Designing a minibinder against a Methylocystis phage tail assembly protein

The target is a phage tail assembly protein from an unclassified Methylocystis, possibly just one domain of it.

Target sequence: MTTTPATSKTVPLSRPLQTHKGPLKEIVLNEPTLRAFRQYGEPFKVISTKEGQSIEHDNRALAQFAAHMSGHDEIVLDDLPAKDWYAVRAAVVEMLLGVAGENPFEI

Starting binder: SERVREILALMAESRRNGRRAHREYIRLIESGASPREIRRAKARVENYKKTYAVLRLFLMLAEIAAAEEAERRGGHHQ

Co-folded model of the target and the binder:
């Protein structure tokens, strides 16, 4: 096993998001499961060229991960203001990558 | 697995590129470069850190898939 209690991340919203269960002032994200990766695919693509490497985000897949991790329907999250979506997306990315604080490039 | 090996090669390349970017960032700080240039160099380092983290995620997923394939194939025991 086994996991200890999952780490969650709370993203405060700039204004309440209306849902059928009432207004949300925040989005709580729980750890994703392997099922999400199998169902929605990989939400990143590494682009390698002679100039170097970069990351392309798949925003559609990241929105599906956000819905999965928060327990809200995608339709509900589609109403987020852009700045709130960017905050939620950043939190999703941080949780998916799980490497806060690591610097593999220090000598 | 071939996929695992491919990802490991990409990670090695990413680490080399990231180390180069990190050294340039440090050099700019030590030489007293402008804050704008230092911020740009730091952003490049952060982009390589993200790239490396994505490759580690891909490696984890590829290793899970390889282990599952080996279990189906060999199955046994024990």
């Amino acid at each position: 096993m086994t996991t200890t209690p999952a780490t969650s991340k709370t993203v405060p919203l700039s204004r309440p998001l209306q849902t059928h269960k009432g207004p949300l002032k925040e989005i709580v994200l729980n750890e994703p499961t392997l099922r999400a990766f199998r169902q929605y695919g990989e939400p990143f693509k590494v682009i390698s060229t002679k100039e170097g490497q970069s990351i392309e985000h798949d925003n559609r897949a990241l929105a599906q991960f956000a819905a999965h991790m928060s327990g809200h329907d995608e339709i509900v999250l589609d109403d987020l203001p852009a700045k709130d979506w960017y905050a939620v997306r950043a939190a999703v990315v941080e949780m998916l990558l799980g490497v806060a604080g690591e610097n593999p490039f220090e000598i | 697995s071939e996929r695992v090996r491919e990802i490991l090669a990409l990670m090695a390349e990413s680490r080399r590129n990231g180390r180069r970017a990190h050294r340039e960032y440090i050099r700019l700080i030590e030489s007293g470069a402008s804050p704008r240039e230092i911020r740009r160099a730091k952003a490049r380092v952060e982009n390589y850190k993200k790239t490396y983290a994505v490759l580690r995620l891909f490696l984890m997923l590829a290793e899970i898939a390889a282990a599952e394939e080996a279990e189906r194939r060999g199955g046994h025991h024990q």

Every structure and binding effect described here is a computer prediction, not a measurement.

Q: The binder's R56, in helix 2, has no steady contact with the target. Is the R56N mutant predicted to bind less well than the starting design, our first template?

A: No, about as well. N56 makes no steady contact either, although the binder's N47 gains a hydrogen bond to the backbone of target Q53. The arginine seems to contribute little here, and the template stays.

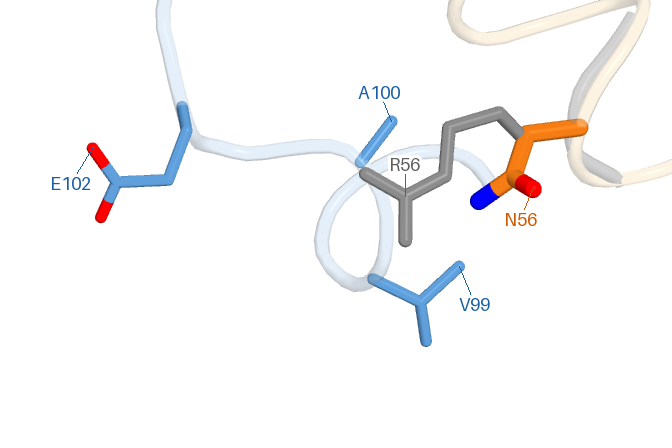
R56N near target V99, A100 and E102, with the old side chain in gray, the new one in orange and target residues in blue. Throughout, dashed lines are the polar contacts of just the one model drawn; the text follows the consensus of the predictions, so the two can differ.

Q: I'm tempted to drop L57I, which replaces a helix 2 leucine resting against target F37 and F44. Would I miss a better predicted binder?

A: No, drop it; predicted binding declines. The mutant has no reliable docking position. Isoleucine is just as hydrophobic, but it branches closer to the backbone, which may spoil the fit against the two rings.

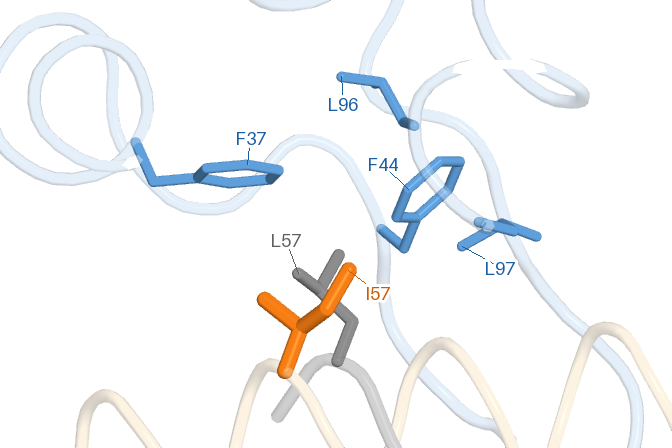
L57I with target F37, F44, L96 and L97.

Q: The binder's Y52, in helix 2, lies against target P104. What would you expect Y52E to do to binding?

A: Probably strengthen it a great deal. E52 still touches P104, and helix 1 gains a hold on target Q53: E13 and N17 hydrogen-bond to it, and S14 rests against it. Removing the bulky ring may let the binder settle differently. Y52E becomes the template.

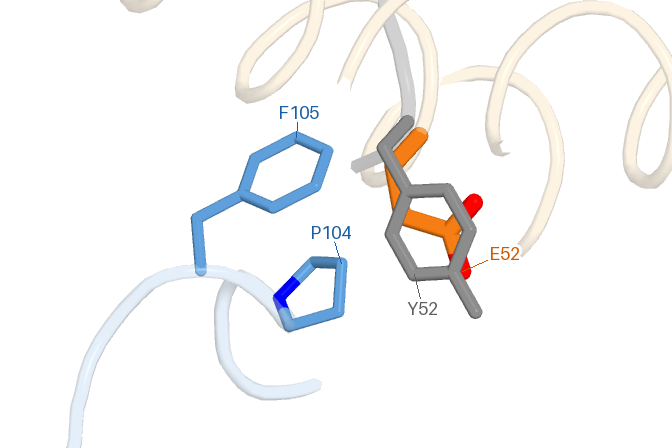
Y52E beside target P104 and F105.

Q: Late in helix 2, the binder's E68 forms a salt bridge with target R38. Does E68Y bind less well than the template in the prediction?

A: No, about as well. Y68 finds no lasting contact, so the salt bridge looks dispensable, perhaps because exposed charges are already well served by water. We keep E68.

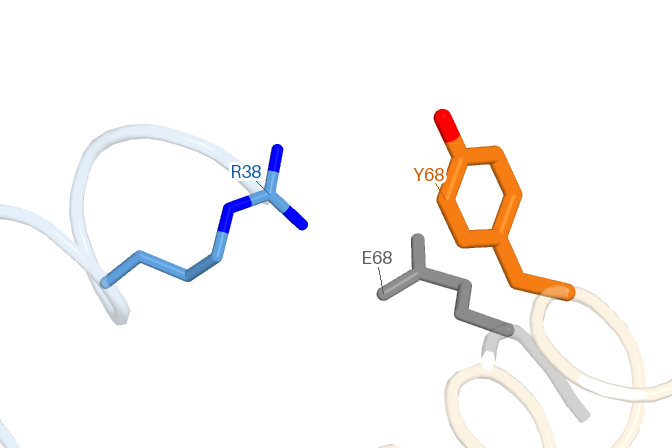
E68Y with target R38.

Q: Suppose I skip E13R, which changes a helix 1 glutamate that touches and hydrogen-bonds to target Q53. Would I overlook a predicted improvement?

A: No, modelled binding falls sharply, and the binder can no longer be placed with confidence. Glutamate can accept a hydrogen bond from the glutamine's amide. Arginine is longer, positive and a donor, so it probably cannot fill the same role.

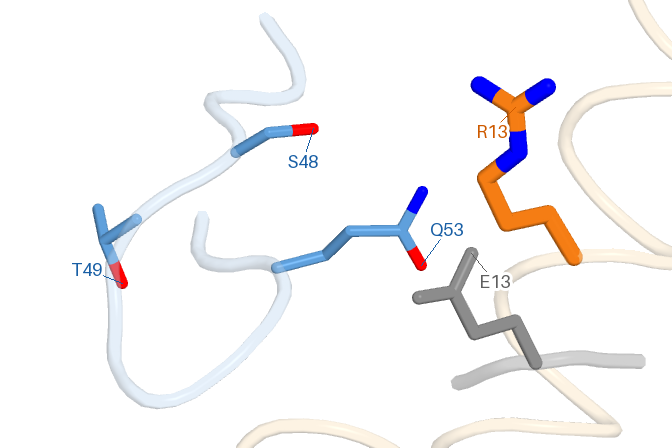
E13R with target S48, T49 and Q53.

Q: The binder's G18, in helix 1, only grazes target F105. What effect, if any, would you expect from G18L?

A: Probably weaker binding. L18 makes no steady target contact. The backbones of binder L10 and S14 now hydrogen-bond to target Q53, and T51 touches it, but the E13 hydrogen bond, the S14 packing and N47's contact with target S54 are lost. The added bulk may shift the helices.

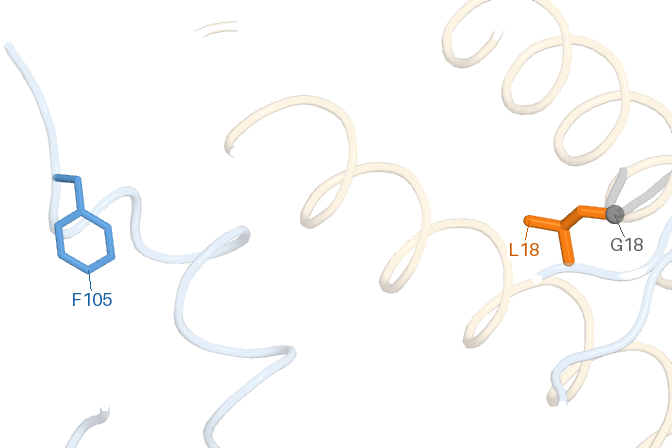
G18L near target F105.

Q: In helix 2, the binder's Y48 touches target Q53 and F105. Is Y48W computed to bind less well than the template?

A: Yes, much less well. W48 keeps both partners and adds target G52, while binder A53 reaches target V99. However, S14 and N17 lose their hold on target Q53, and N47 leaves target S54. The larger ring seems to gain its contacts at the expense of its neighbors.

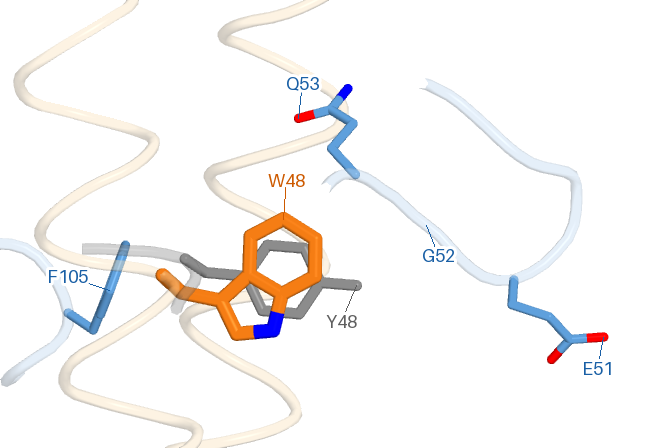
Y48W with target E51, G52, Q53 and F105.

Q: I'm inclined to leave out E52L, which replaces the binder glutamate lying against target P104. Would that cost me a better predicted binder?

A: No, it is predicted to bind about the same. L52 touches target F105 instead, and binder S14 switches from packing against target Q53 to hydrogen bonding with it. The gain from Y52E therefore seems not to require a negative charge. The template keeps E52.

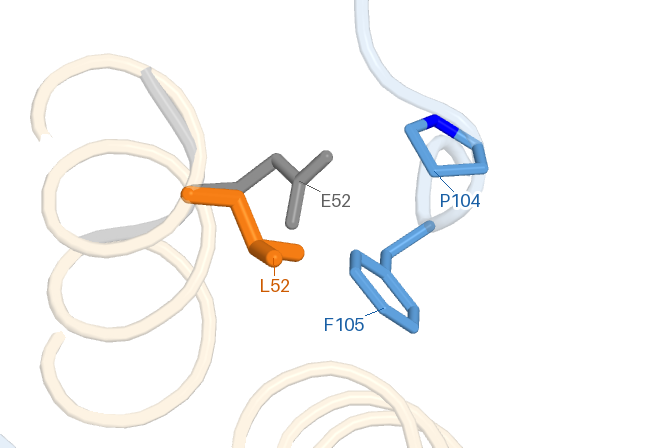
E52L beside target P104 and F105.

Q: The binder's K49, in helix 2, rests against target N103 and F105. How would you expect K49R to affect binding?

A: Probably hardly at all. R49 has no steady partner on the target, and binder E52 loses touch with P104. These contacts with the target's terminal loop appear to carry little weight. K49 stays.

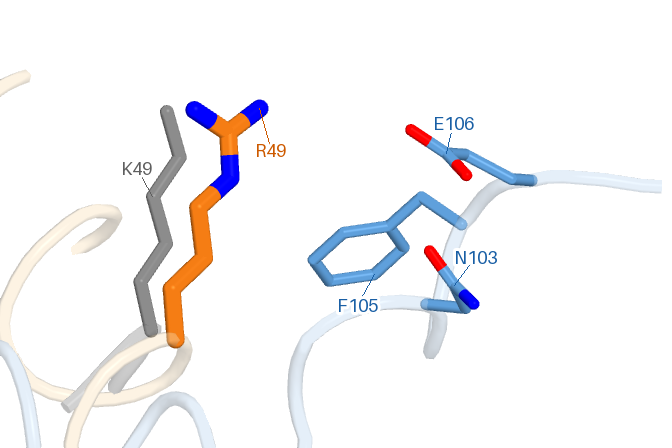
K49R with target N103, F105 and E106.

Q: The binder's V54, in helix 2, sits among target F44, I55 and L97. Is V54W a weaker predicted binder than the template?

A: Yes, far weaker, and no trustworthy arrangement of the complex emerges. Valine already reaches three hydrophobic side chains, so there is probably no room for tryptophan's double ring.

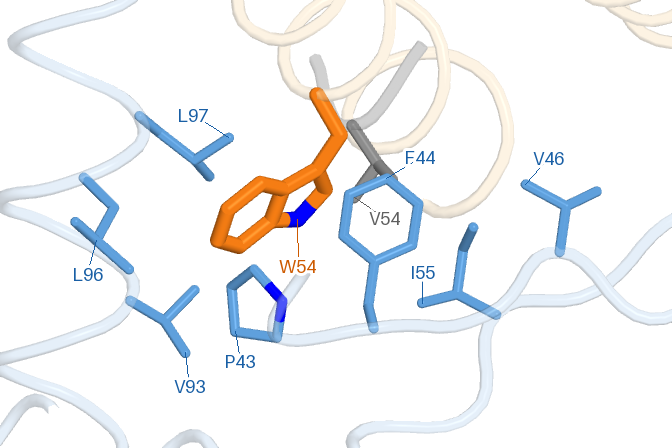
V54W among target F44, V46, I55, V93, L96 and L97.

Q: I could pass over F58I, which replaces a helix 2 ring touching target E42, F44 and V46. Would I miss a gain in predicted binding?

A: No, predicted binding drops steeply. I58 reaches only E42. Binder T51 and V54 pick up target V46, but E13, N47 and T51 lose packing against target Q53, S54 and I55, respectively. Isoleucine seems too short to span this patch.

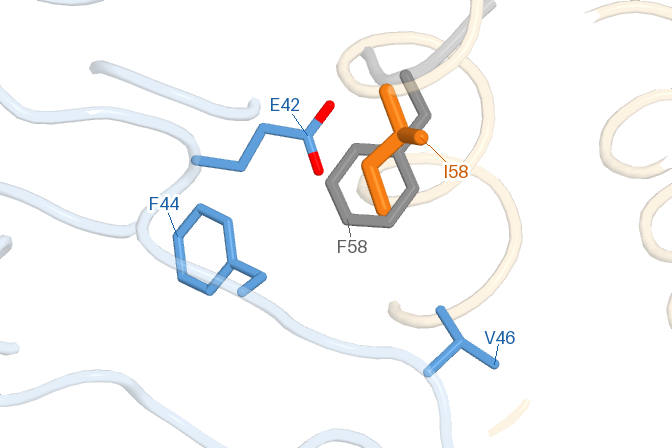
F58I with target E42, F44 and V46.

Q: Returning to the binder's E68 and its salt bridge with target R38, what would you expect of E68A?

A: Probably no real change in binding. Alanine makes no steady contact. Two very different replacements now give up the bridge without a clear penalty, which suggests that it is optional. The template is unchanged.

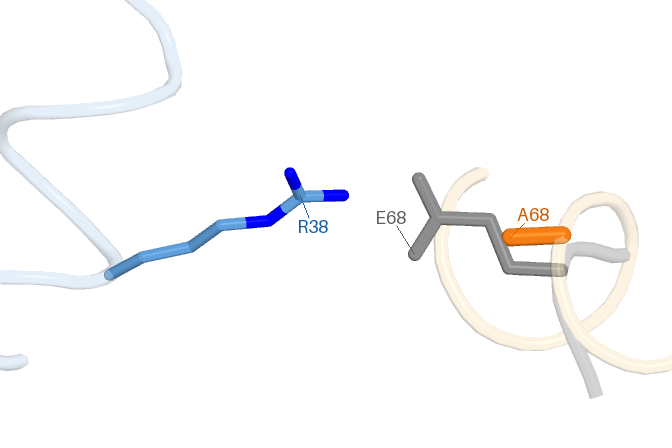
E68A with target R38.

Q: L57F puts a ring in place of the binder leucine that meets target F37 and F44. Is it predicted to bind less well than the template?

A: Yes, much less well, and the docking becomes uncertain. Aromatic rings can pack well together, but only with enough space and a suitable angle. Taken with L57I, this suggests that the site selects for leucine's shape as well as its hydrophobicity.

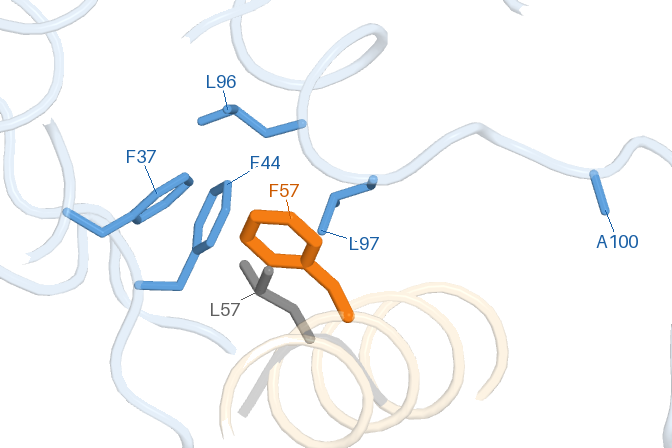
L57F with target F37, F44, L96, L97 and A100.

Q: I'm thinking of dropping E52F, another replacement for the binder glutamate against target P104. Would I lose a better predicted binder?

A: No, computed binding is far weaker. F52 still touches P104, while binder Y48 gains a hydrogen bond to the backbone of target E51 and T51 meets target Q53. But S14 and N17 release target Q53, and N47 leaves target S54. Like the original tyrosine, this ring may keep helix 1 from settling.

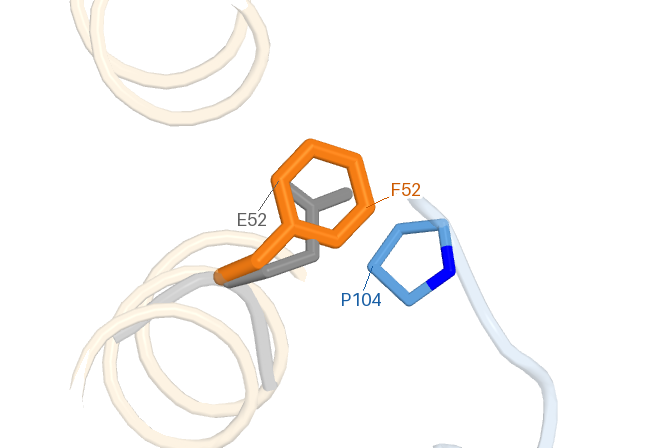
E52F beside target P104.

Q: E52K reverses the charge at that same binder position beside target P104. What would you expect it to do to binding?

A: Probably weaken it greatly. K52 touches P104 and hydrogen-bonds to its backbone, and binder Y48 and T51 gain contacts with target Q53. Yet the E13 and N17 hydrogen bonds to Q53 disappear, along with the S14 packing. Since neutral leucine is tolerated, the trouble may be lysine's length or its positive charge near the binder's own K49 and R56.

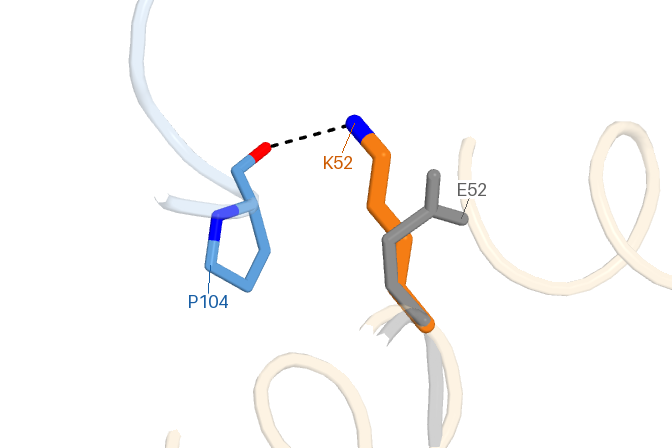
E52K beside target P104.

Q: Does F58L, replacing the binder ring that spans target E42, F44 and V46, bind less well than the template in the prediction?

A: Yes, far less well. Like isoleucine, leucine keeps only E42. Binder S14 trades its packing against target Q53 for a hydrogen bond, while E13 and N17 lose their bonds to it. Neither aliphatic replacement covers F44 and V46, so phenylalanine's broad, flat ring is probably what matters.

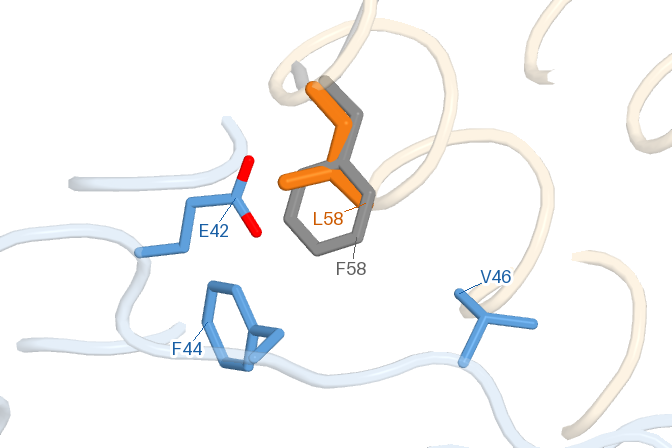
F58L with target E42, F44 and V46.

Q: I'm tempted to omit A53I, which enlarges a helix 2 alanine facing target L97. Would I miss a predicted improvement?

A: No, expected binding is much weaker, and the mutant cannot be docked convincingly. Alanine's lone methyl group probably lets the helix lie close to L97, where isoleucine would prop it away.

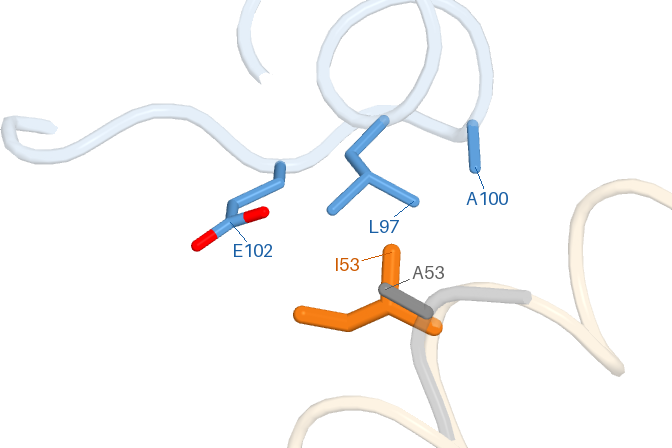
A53I with target L97, A100 and E102.

Q: The binder's T51, in helix 2, leans on target I55. What would you expect T51V to do to binding?

A: Probably strengthen it. V51 touches target Q53 and S54 as well as I55, although binder S14 loses contact with Q53, and Y48 with target F105. Valine keeps threonine's shape but swaps its hydroxyl for a methyl, which is likely easier to bury against this strand. T51V joins the template.

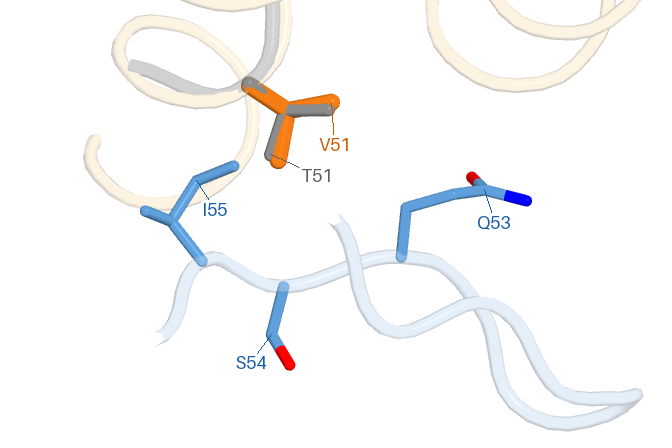
T51V with target Q53, S54 and I55.

The best design overall is T51V/Y52E. It is predicted to bind far better than the starting design, and its interface is modelled with confidence.

Final binder: SERVREILALMAESRRNGRRAHREYIRLIESGASPREIRRAKARVENYKKVEAVLRLFLMLAEIAAAEEAERRGGHHQ

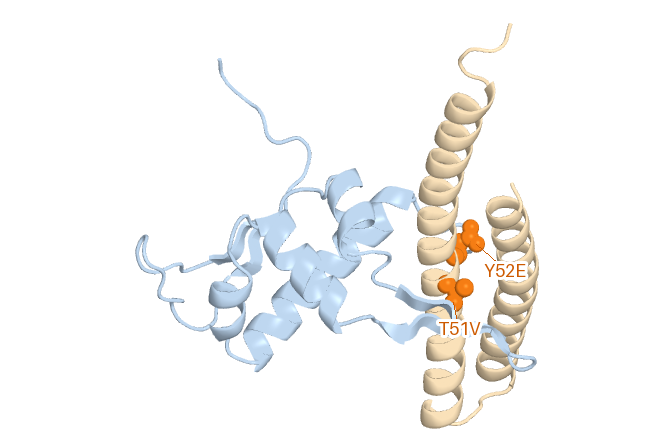
The final complex, with the target in pale blue, the binder in pale orange and the T51V/Y52E side chains as orange spheres.

The predictions favor a closely fitted hydrophobic face on the binder's helix 2, laid over target F37, F44, V46, I55 and L97. That means valine at 51, small residues at 53 and 54 (alanine and valine), leucine at 57 and phenylalanine at 58. They also favor polar partners for target Q53, supplied by the side chains of binder E13 and N17, with N47 bonding to its backbone. Position 52 does best with glutamate or leucine, while the replacements tried at 49, 56 and 68 make little difference.

The predictions argue against extra bulk at binder positions 18, 48, 53 and 54, isoleucine or phenylalanine at 57, and smaller aliphatic side chains at 58. They also disfavor arginine at 13, and an aromatic ring or lysine at 52. A new contact seems a poor bargain when it disturbs the hydrogen bonds around target Q53.